Engineer: The target is a DUF1905 domain-containing protein from Methylophilus: MDGLSYSFNDVIKLWVGSKSTWHYVSLPLAMSDEIHTLSQYHQTKRRGWGAVKVDVAVQGQQWQTSIFPAFEDGRYALFLKADIRKQLGIAAGSEIAVTLTLLW

The starting binder is a nanobody: EVQLVESGGGVVQPGRSLRLSCAASGFAFSKKAMHWVRQAPGKGLEWIGNIFINGNTAYNPSLKSLVTISRDDSTNTLYLQMNSLRAEDTAIYYCAKLNLIEIILNGNFSGDYWGKGTLVTVSS

Folding the sequences together gives this model.
């Protein structure tokens, strides 16, 4: 196995911003704490705002993106782009099972 | 009224250490993640790191060995410890309460609160 993988379930939520609305799920706190620690030792190039690059798997689809430590307690957010949501038939209120693989 | 006031800047020699403070008022400091950001002359903003409400920190990987962020919720004070300072560390240092989602996804800084900054000059 090339990278560490994490799995969790969450319900897709909306973040209503100044210019747009974003769909997201949040990583559990303990998982986020572990990822914070690992990213401090394994990142070799500068990434803005604490971003961590991941491979995401949901419902048999895989894509690469970054997760961001968006919450006050350090939990990461995974944002779900419109084309991915259309492909998977998911929307705000859907519960999804997510597998993330850290990309160093 | 939200206020963030940095202090502790000044002229220091290369190789020295410096501790910056940020006094916060006008919001529930203990309920907010806090950030340090710097801007060197002629350059853009560079994120240094943050500290979450549980005390965990995240740092810009290029700076992690040189800086430590801490907070004292009893005095509403944020700290930045910088070690082994170099000429390239000359910058205005800001403490900030940021909405990262708005910044990253929308490029919108209008919901953020920034201190006025404190100048650190690393010079012999």
């Amino acid at each position: 196995m090339d990278g560490l993988s994490y799995s969790f379930n969450d319900v897709i939520k909306l973040w209503v911003g100044s210019k747009s609305t974003w769909h997201y799920v949040s990583l559990p706190l303990a998982m986020s704490d572990e990822i914070h620690t690992l990213s401090q030792y394994h990142q070799t190039k500068r990434r803005g705002w604490g971003a961590v690059k991941v491979d995401v798997a949901v419902q048999g689809q895989q894509w690469q993106t970054s997760i961001f430590p968006a919450f006050e307690d350090g939990r990461y957010a995974l944002f779900l782009k419109a084309d991915i949501r259309k492909q998977l038939g998911i929307a705000a209120g859907s519960e999804i099972a997510v597998t993330l693989t850290l990309l160093w | 009224e939200v206020q963030l006031v940095e202090s502790g800047g000044g002229v220091v020699q290369p190789g020295r250490s410096l501790r910056l403070s940020c006094a916060a008022s006008g919001f529930a400091f203990s309920k907010k993640a806090m950030h340090w950001v710097r801007q060197a002359p002629g350059k853009g903003l560079e994120w240094i790191g943050n500290i979450f409400i549980n005390g965990n920190t995240a740092y810009n990987p290029s700076l992690k060995s040189l800086v430590t962020i801490s907070r004292d919720d009893s005095t509403n004070t944020l700290y930045l410890q910088m070690n082994s300072l170099r000429a390239e560390d000359t910058a205005i240092y800001y403490c900030a309460k940021l909405n990262l989602i708005e910044i990253i996804l929308n490029g919108n800084f209008s919901g953020d609160y920034w201190g006025k900054g404190t100048l650190v000059t690393v010079s012999s």

How does it sit?

Analyst: Numbering each chain sequentially, CDR3 lies against the target's aromatic W15, W22, W49, F68 and F79, and the loop around S18. CDR1 and CDR2 meet target E72, and the framework reaches target R46 and W49. All structures and binding effects here are computed and would need experimental confirmation.

Engineer: Binder K32 forms a salt bridge with target E72, and F52 rests on target H36, P69 and E72 to G74. With K32T and F52E, would binding get stronger?

Analyst: No, it is predicted to weaken sharply, with no reliable pose. Placing a carboxylate beside acidic target residues may contribute, but neither substitution is isolated.

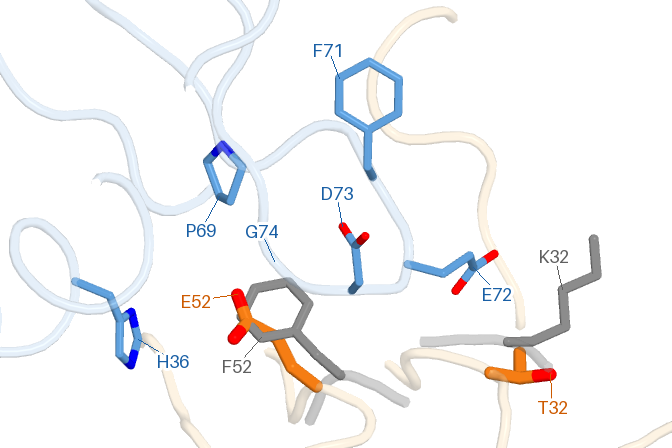
F52E and K32T near target H36, P69 and E72, with old side chains gray, new ones orange and target residues blue. In every panel, a dashed line is a polar contact in that particular model; the description keeps to bonds found in a majority of the models.

Engineer: Binder E102 touches target W15 and G17 and hydrogen-bonds to S18. Will E102T, with F52S removing that same ring, let the binder engage more strongly?

Analyst: No, less strongly, by prediction. The pose is uncertain, though both losses involving F52 suggest its ring matters.

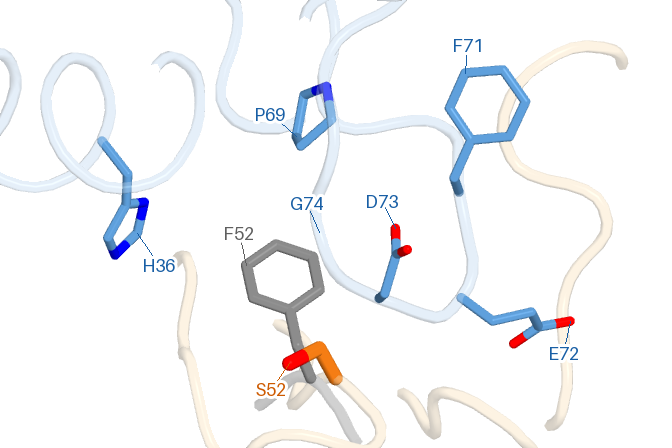
F52S beside target H36, P69 and E72.

Engineer: Binder N106 hydrogen-bonds to target K19 and S20. I'm worried N106Y, with E102D beside target S18, might wreck binding. Should I be?

Analyst: No, predicted binding hardly moves, so the start remains our template. Y106 adds contact with target W22 while D102 keeps only a bond to S18, perhaps an even trade.

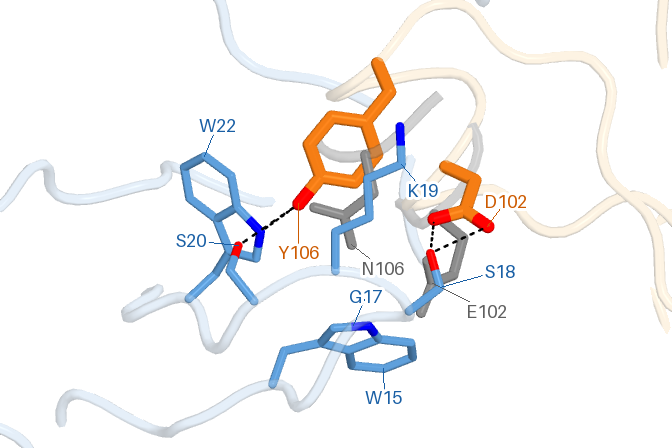
N106Y and E102D near target S18, S20 and W22.

Engineer: Binder A33 and I53 bond through their backbones to target E72, and I53 also touches D73. Up, down or flat after A33M and I53W?

Analyst: Far down, in the prediction. No dependable pose emerges; two larger side chains may crowd that target loop.

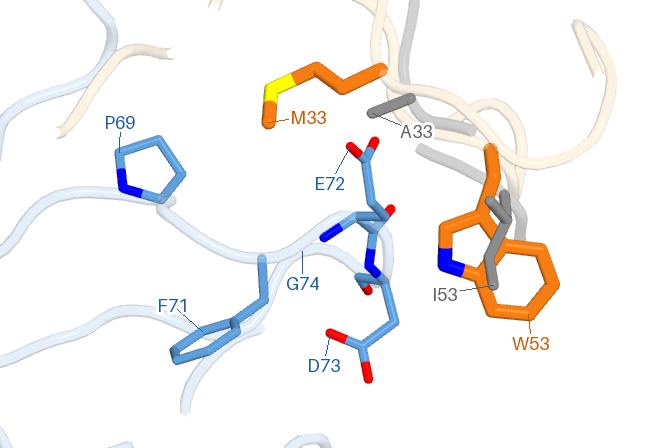
I53W and A33M around target E72 and D73.

Engineer: Binder I101 touches target W15, A70 and F79. Is I101M, with I53T beside target E72, harmful or helpful?

Analyst: Helpful, the prediction says, and both enter the template. M101 also reaches target Y24 and F71, while T53 adds a hydrogen bond to target E72's backbone. Fuller packing, the new bond or both could be responsible.

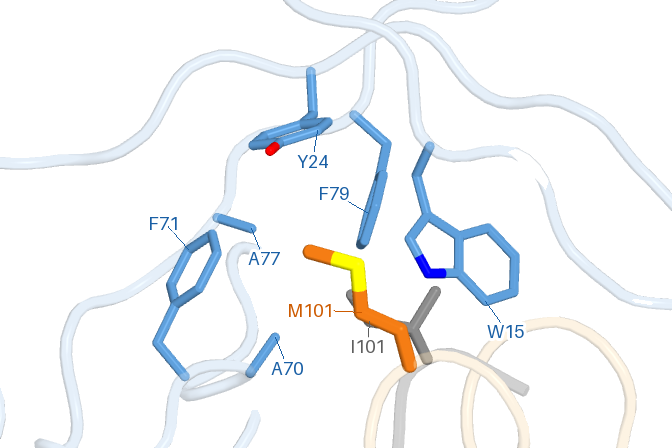
I101M among target W15, Y24, F71 and F79.

Engineer: Binder K32 now only grazes target E72, while E102 still holds S18. Say we add K32T and E102Y. Gain, loss or no real change?

Analyst: A predicted loss. T32 stays marginal, and Y102 touches only target W15. Hydrogen bonds to target S18 and S20 disappear, probably loosening the grip on that loop.

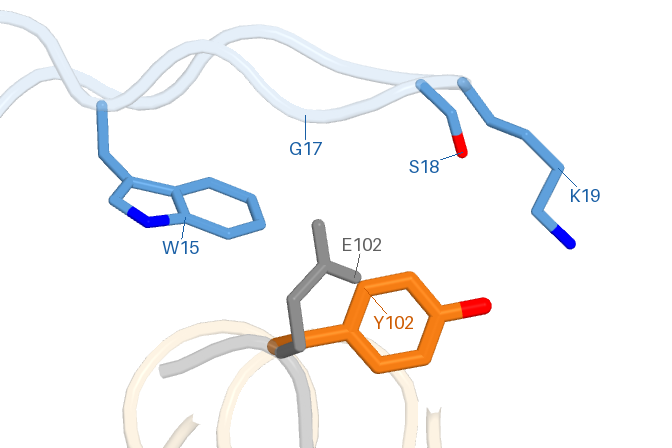
E102Y beside target W15 and S18.

Engineer: Binder A33 holds target E72 through its backbone. If the binder carried A33H, would binding strengthen?

Analyst: No, it is expected to weaken. Histidine adds a bond to target E72, but binder F52, N54 and L100 lose contacts along that loop, suggesting its bulk displaces them.

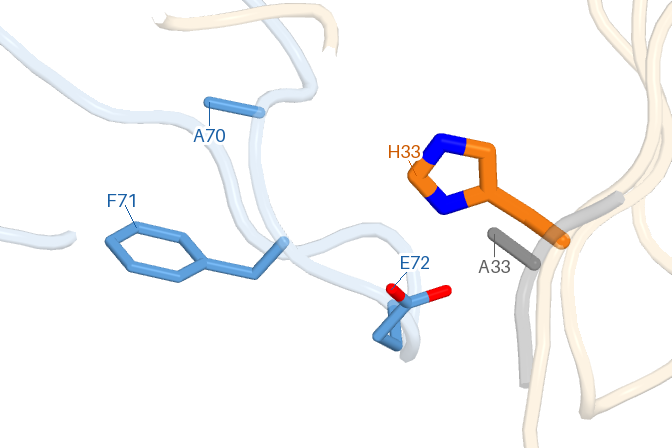
A33H beside target A70, F71 and E72.

Engineer: Binder M101 sits in the target's largely aromatic pocket. Will M101Y engage it more strongly?

Analyst: No, far less strongly, as modelled, and without a trustworthy pose. The pocket may not accommodate a rigid ring tipped with a polar hydroxyl.

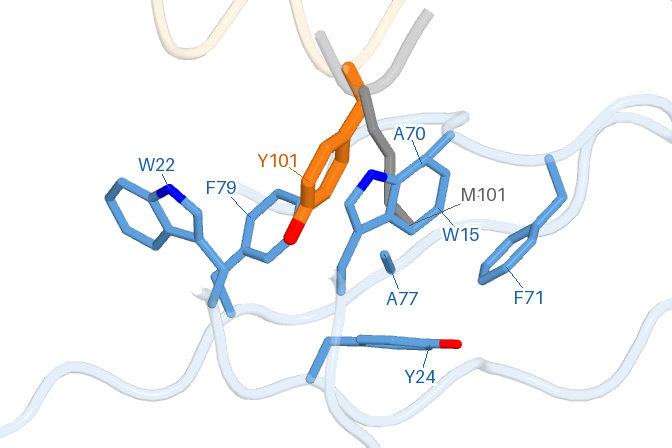
M101Y among target W15, Y24, F71 and F79.

Engineer: Binder A58 just brushes target G50. Should I worry about A58K?

Analyst: Yes, binding is predicted to worsen. Lysine reaches target H36, G50 and S39, but binder M101 loses target Y24. A long, charged side chain may cost more here than its contacts repay.

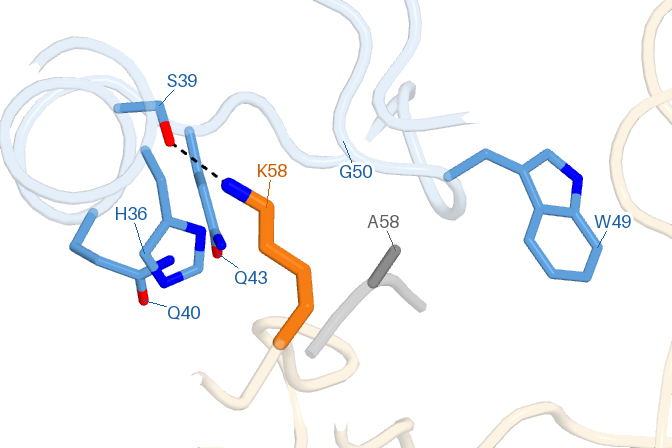
A58K near target H36, S39 and G50.

Engineer: Binder L105 lies against target W15, W22 and F79. Up, down or flat after L105N?

Analyst: Flat, by prediction, so leucine stays. Asparagine touches the same rings, suggesting this position needn't be hydrophobic.

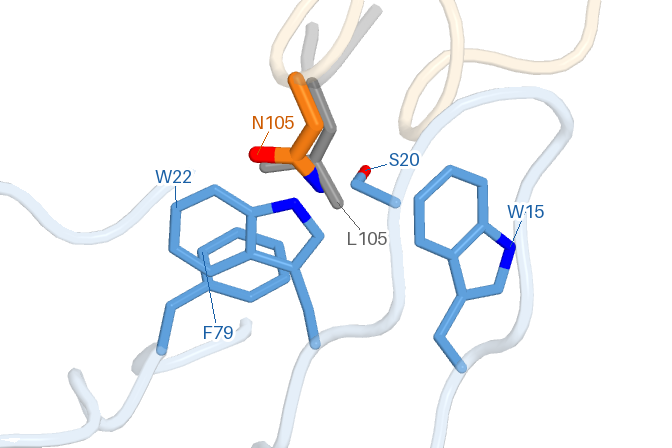
L105N against target W15, W22 and F79.

Engineer: Binder T57 skims target H36 and Q40, and Y59 skims G48 and W49. Are T57N and Y59M harmful or helpful?

Analyst: Neither, as computed, and they aren't kept. N57's backbone bonds to target Q40, while M59 has no lasting contact. Both positions seem peripheral here.

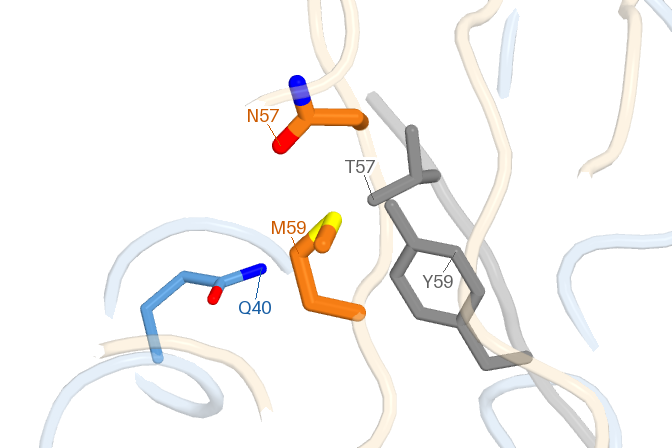
T57N and Y59M with target Q40.

Engineer: Say we introduce M101I in the aromatic pocket and E102D beside target S18. Gain, loss or no real change?

Analyst: A predicted loss. I101 misses target Y24 and F71, and D102 loses the bond to S18's backbone. Shorter reach is a plausible cause at either position.

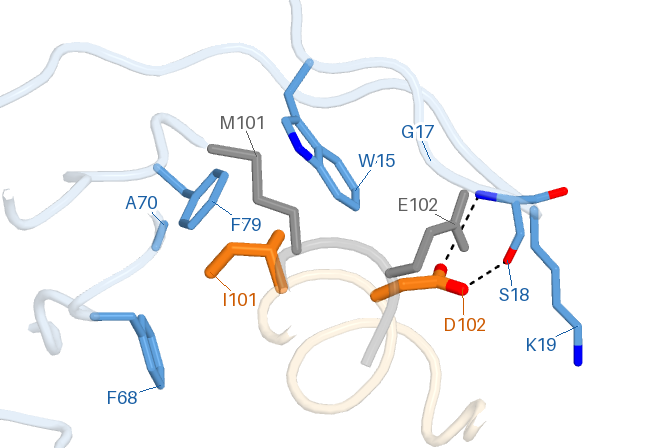
M101I and E102D near target W15, S18 and F79.

Engineer: Back at binder A58, with its faint touch on target G50, would A58V strengthen binding?

Analyst: Yes, predicted binding gets much stronger, and V58 joins the template. It nestles against target W49 and G50; binder F109 also gains W49, and K97 forms a salt bridge with target E72. A compact hydrophobic group probably fills a gap that lysine suits poorly.

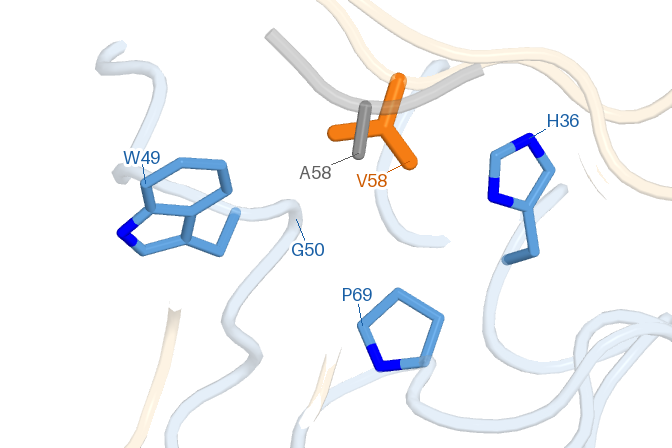
A58V beside target W49 and G50.

Engineer: Will M101E, replacing the methionine among the target's rings, let the binder engage more strongly?

Analyst: No, the prediction is far weaker. Glutamate abandons the pocket for target G17, probably because burying a charge is costly.

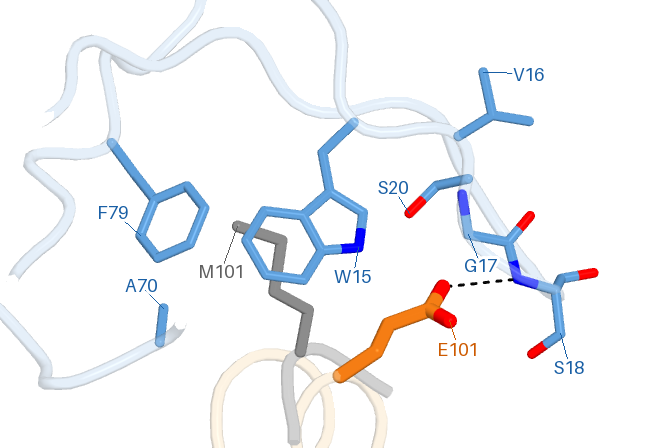
M101E near target W15, G17 and F79.

Engineer: Binder I103 rests on target W49, and N108 now hardly reaches target S18. Could I103M with N108T wreck binding?

Analyst: No, they are predicted to enhance it, and both enter the template. M103 stays on target W49, T108 grazes K19, and binder L100 gains target F71 and E72. CDR3 may settle better, though the credit can't be divided.

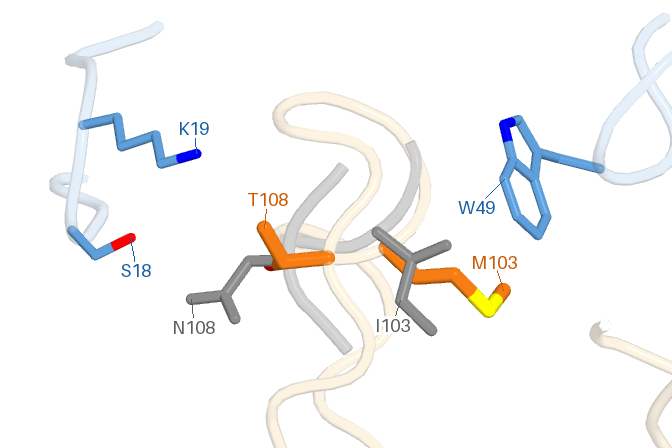
I103M and N108T with target W49, S18 and K19.

Engineer: With binder M103 on target W49, is binding up, down or flat after M103T?

Analyst: Down, as modelled. Threonine still touches W49, but being small and polar, it probably covers the ring less well.

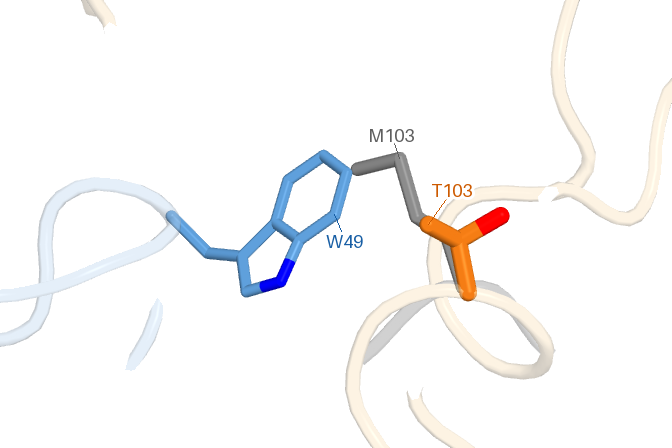
M103T against target W49.

Engineer: Binder M101 fills the pocket, and E102 holds target W15 and S18. Is M101F with E102D harmful or helpful?

Analyst: Neither, by prediction, so the template stands. F101 keeps methionine's partners, while D102 retains only target W15. This hints that tyrosine's trouble at binder position 101 is its hydroxyl, and that the S18 bonds are sometimes dispensable.

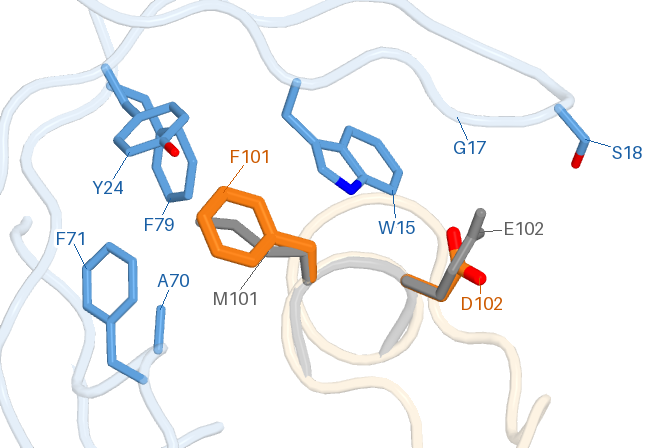
M101F and E102D near target W15, S18, Y24 and F71.

Engineer: Binder N54 bonds to target D73's backbone. Say we introduce N54R. Gain, loss or no real change?

Analyst: No real change is predicted, so asparagine stays. Arginine touches target L29 and D73 and forms a salt bridge with D33, but binder N56 loses its bond to D33, possibly cancelling the benefit.

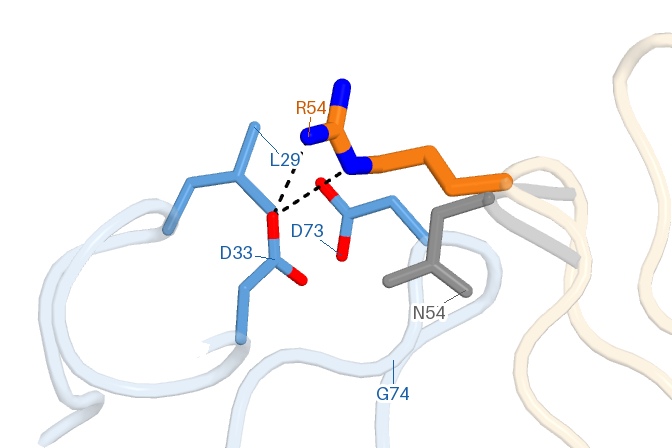
N54R near target L29, D33 and D73.

Engineer: Which design comes out best overall?

Analyst: The one carrying I53T, A58V, I101M, I103M and N108T, predicted to bind far better than the start, with a confidently modelled interface: EVQLVESGGGVVQPGRSLRLSCAASGFAFSKKAMHWVRQAPGKGLEWIGNIFTNGNTVYNPSLKSLVTISRDDSTNTLYLQMNSLRAEDTAIYYCAKLNLMEMILNGTFSGDYWGKGTLVTVSS

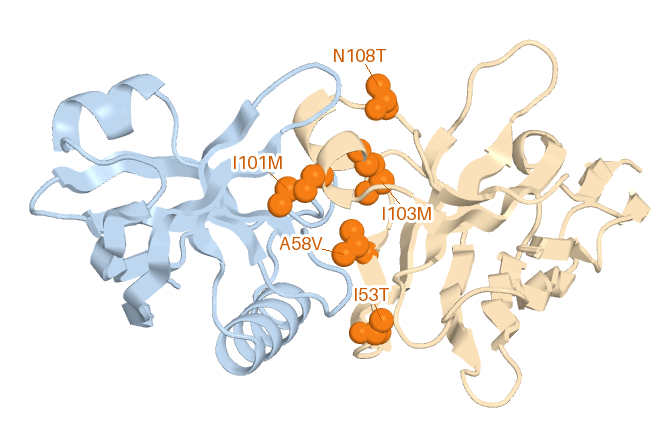
The final complex, target pale blue and binder pale orange, with side chains that differ from the start as orange spheres.

Engineer: So what does this target want from a binder?

Analyst: Across these steps, the predictions favor well-fitted hydrophobic side chains: valine at binder position 58 and methionine at 103 against target W49, and methionine, or perhaps phenylalanine, at 101 among target W15, Y24, F71 and F79. Around target E72, they favor keeping the binder's small A33, aromatic F52 and hydrogen-bonding T53. Binder E102 is a reasonable choice beside target S18, while positions 54, 57, 59 and 105 appear more tolerant.

They disfavor glutamate or tyrosine at binder position 101, lysine at 58, threonine at 103 and bulk at 33. Extra contacts alone do not promise better predicted binding, especially when neighbors lose theirs.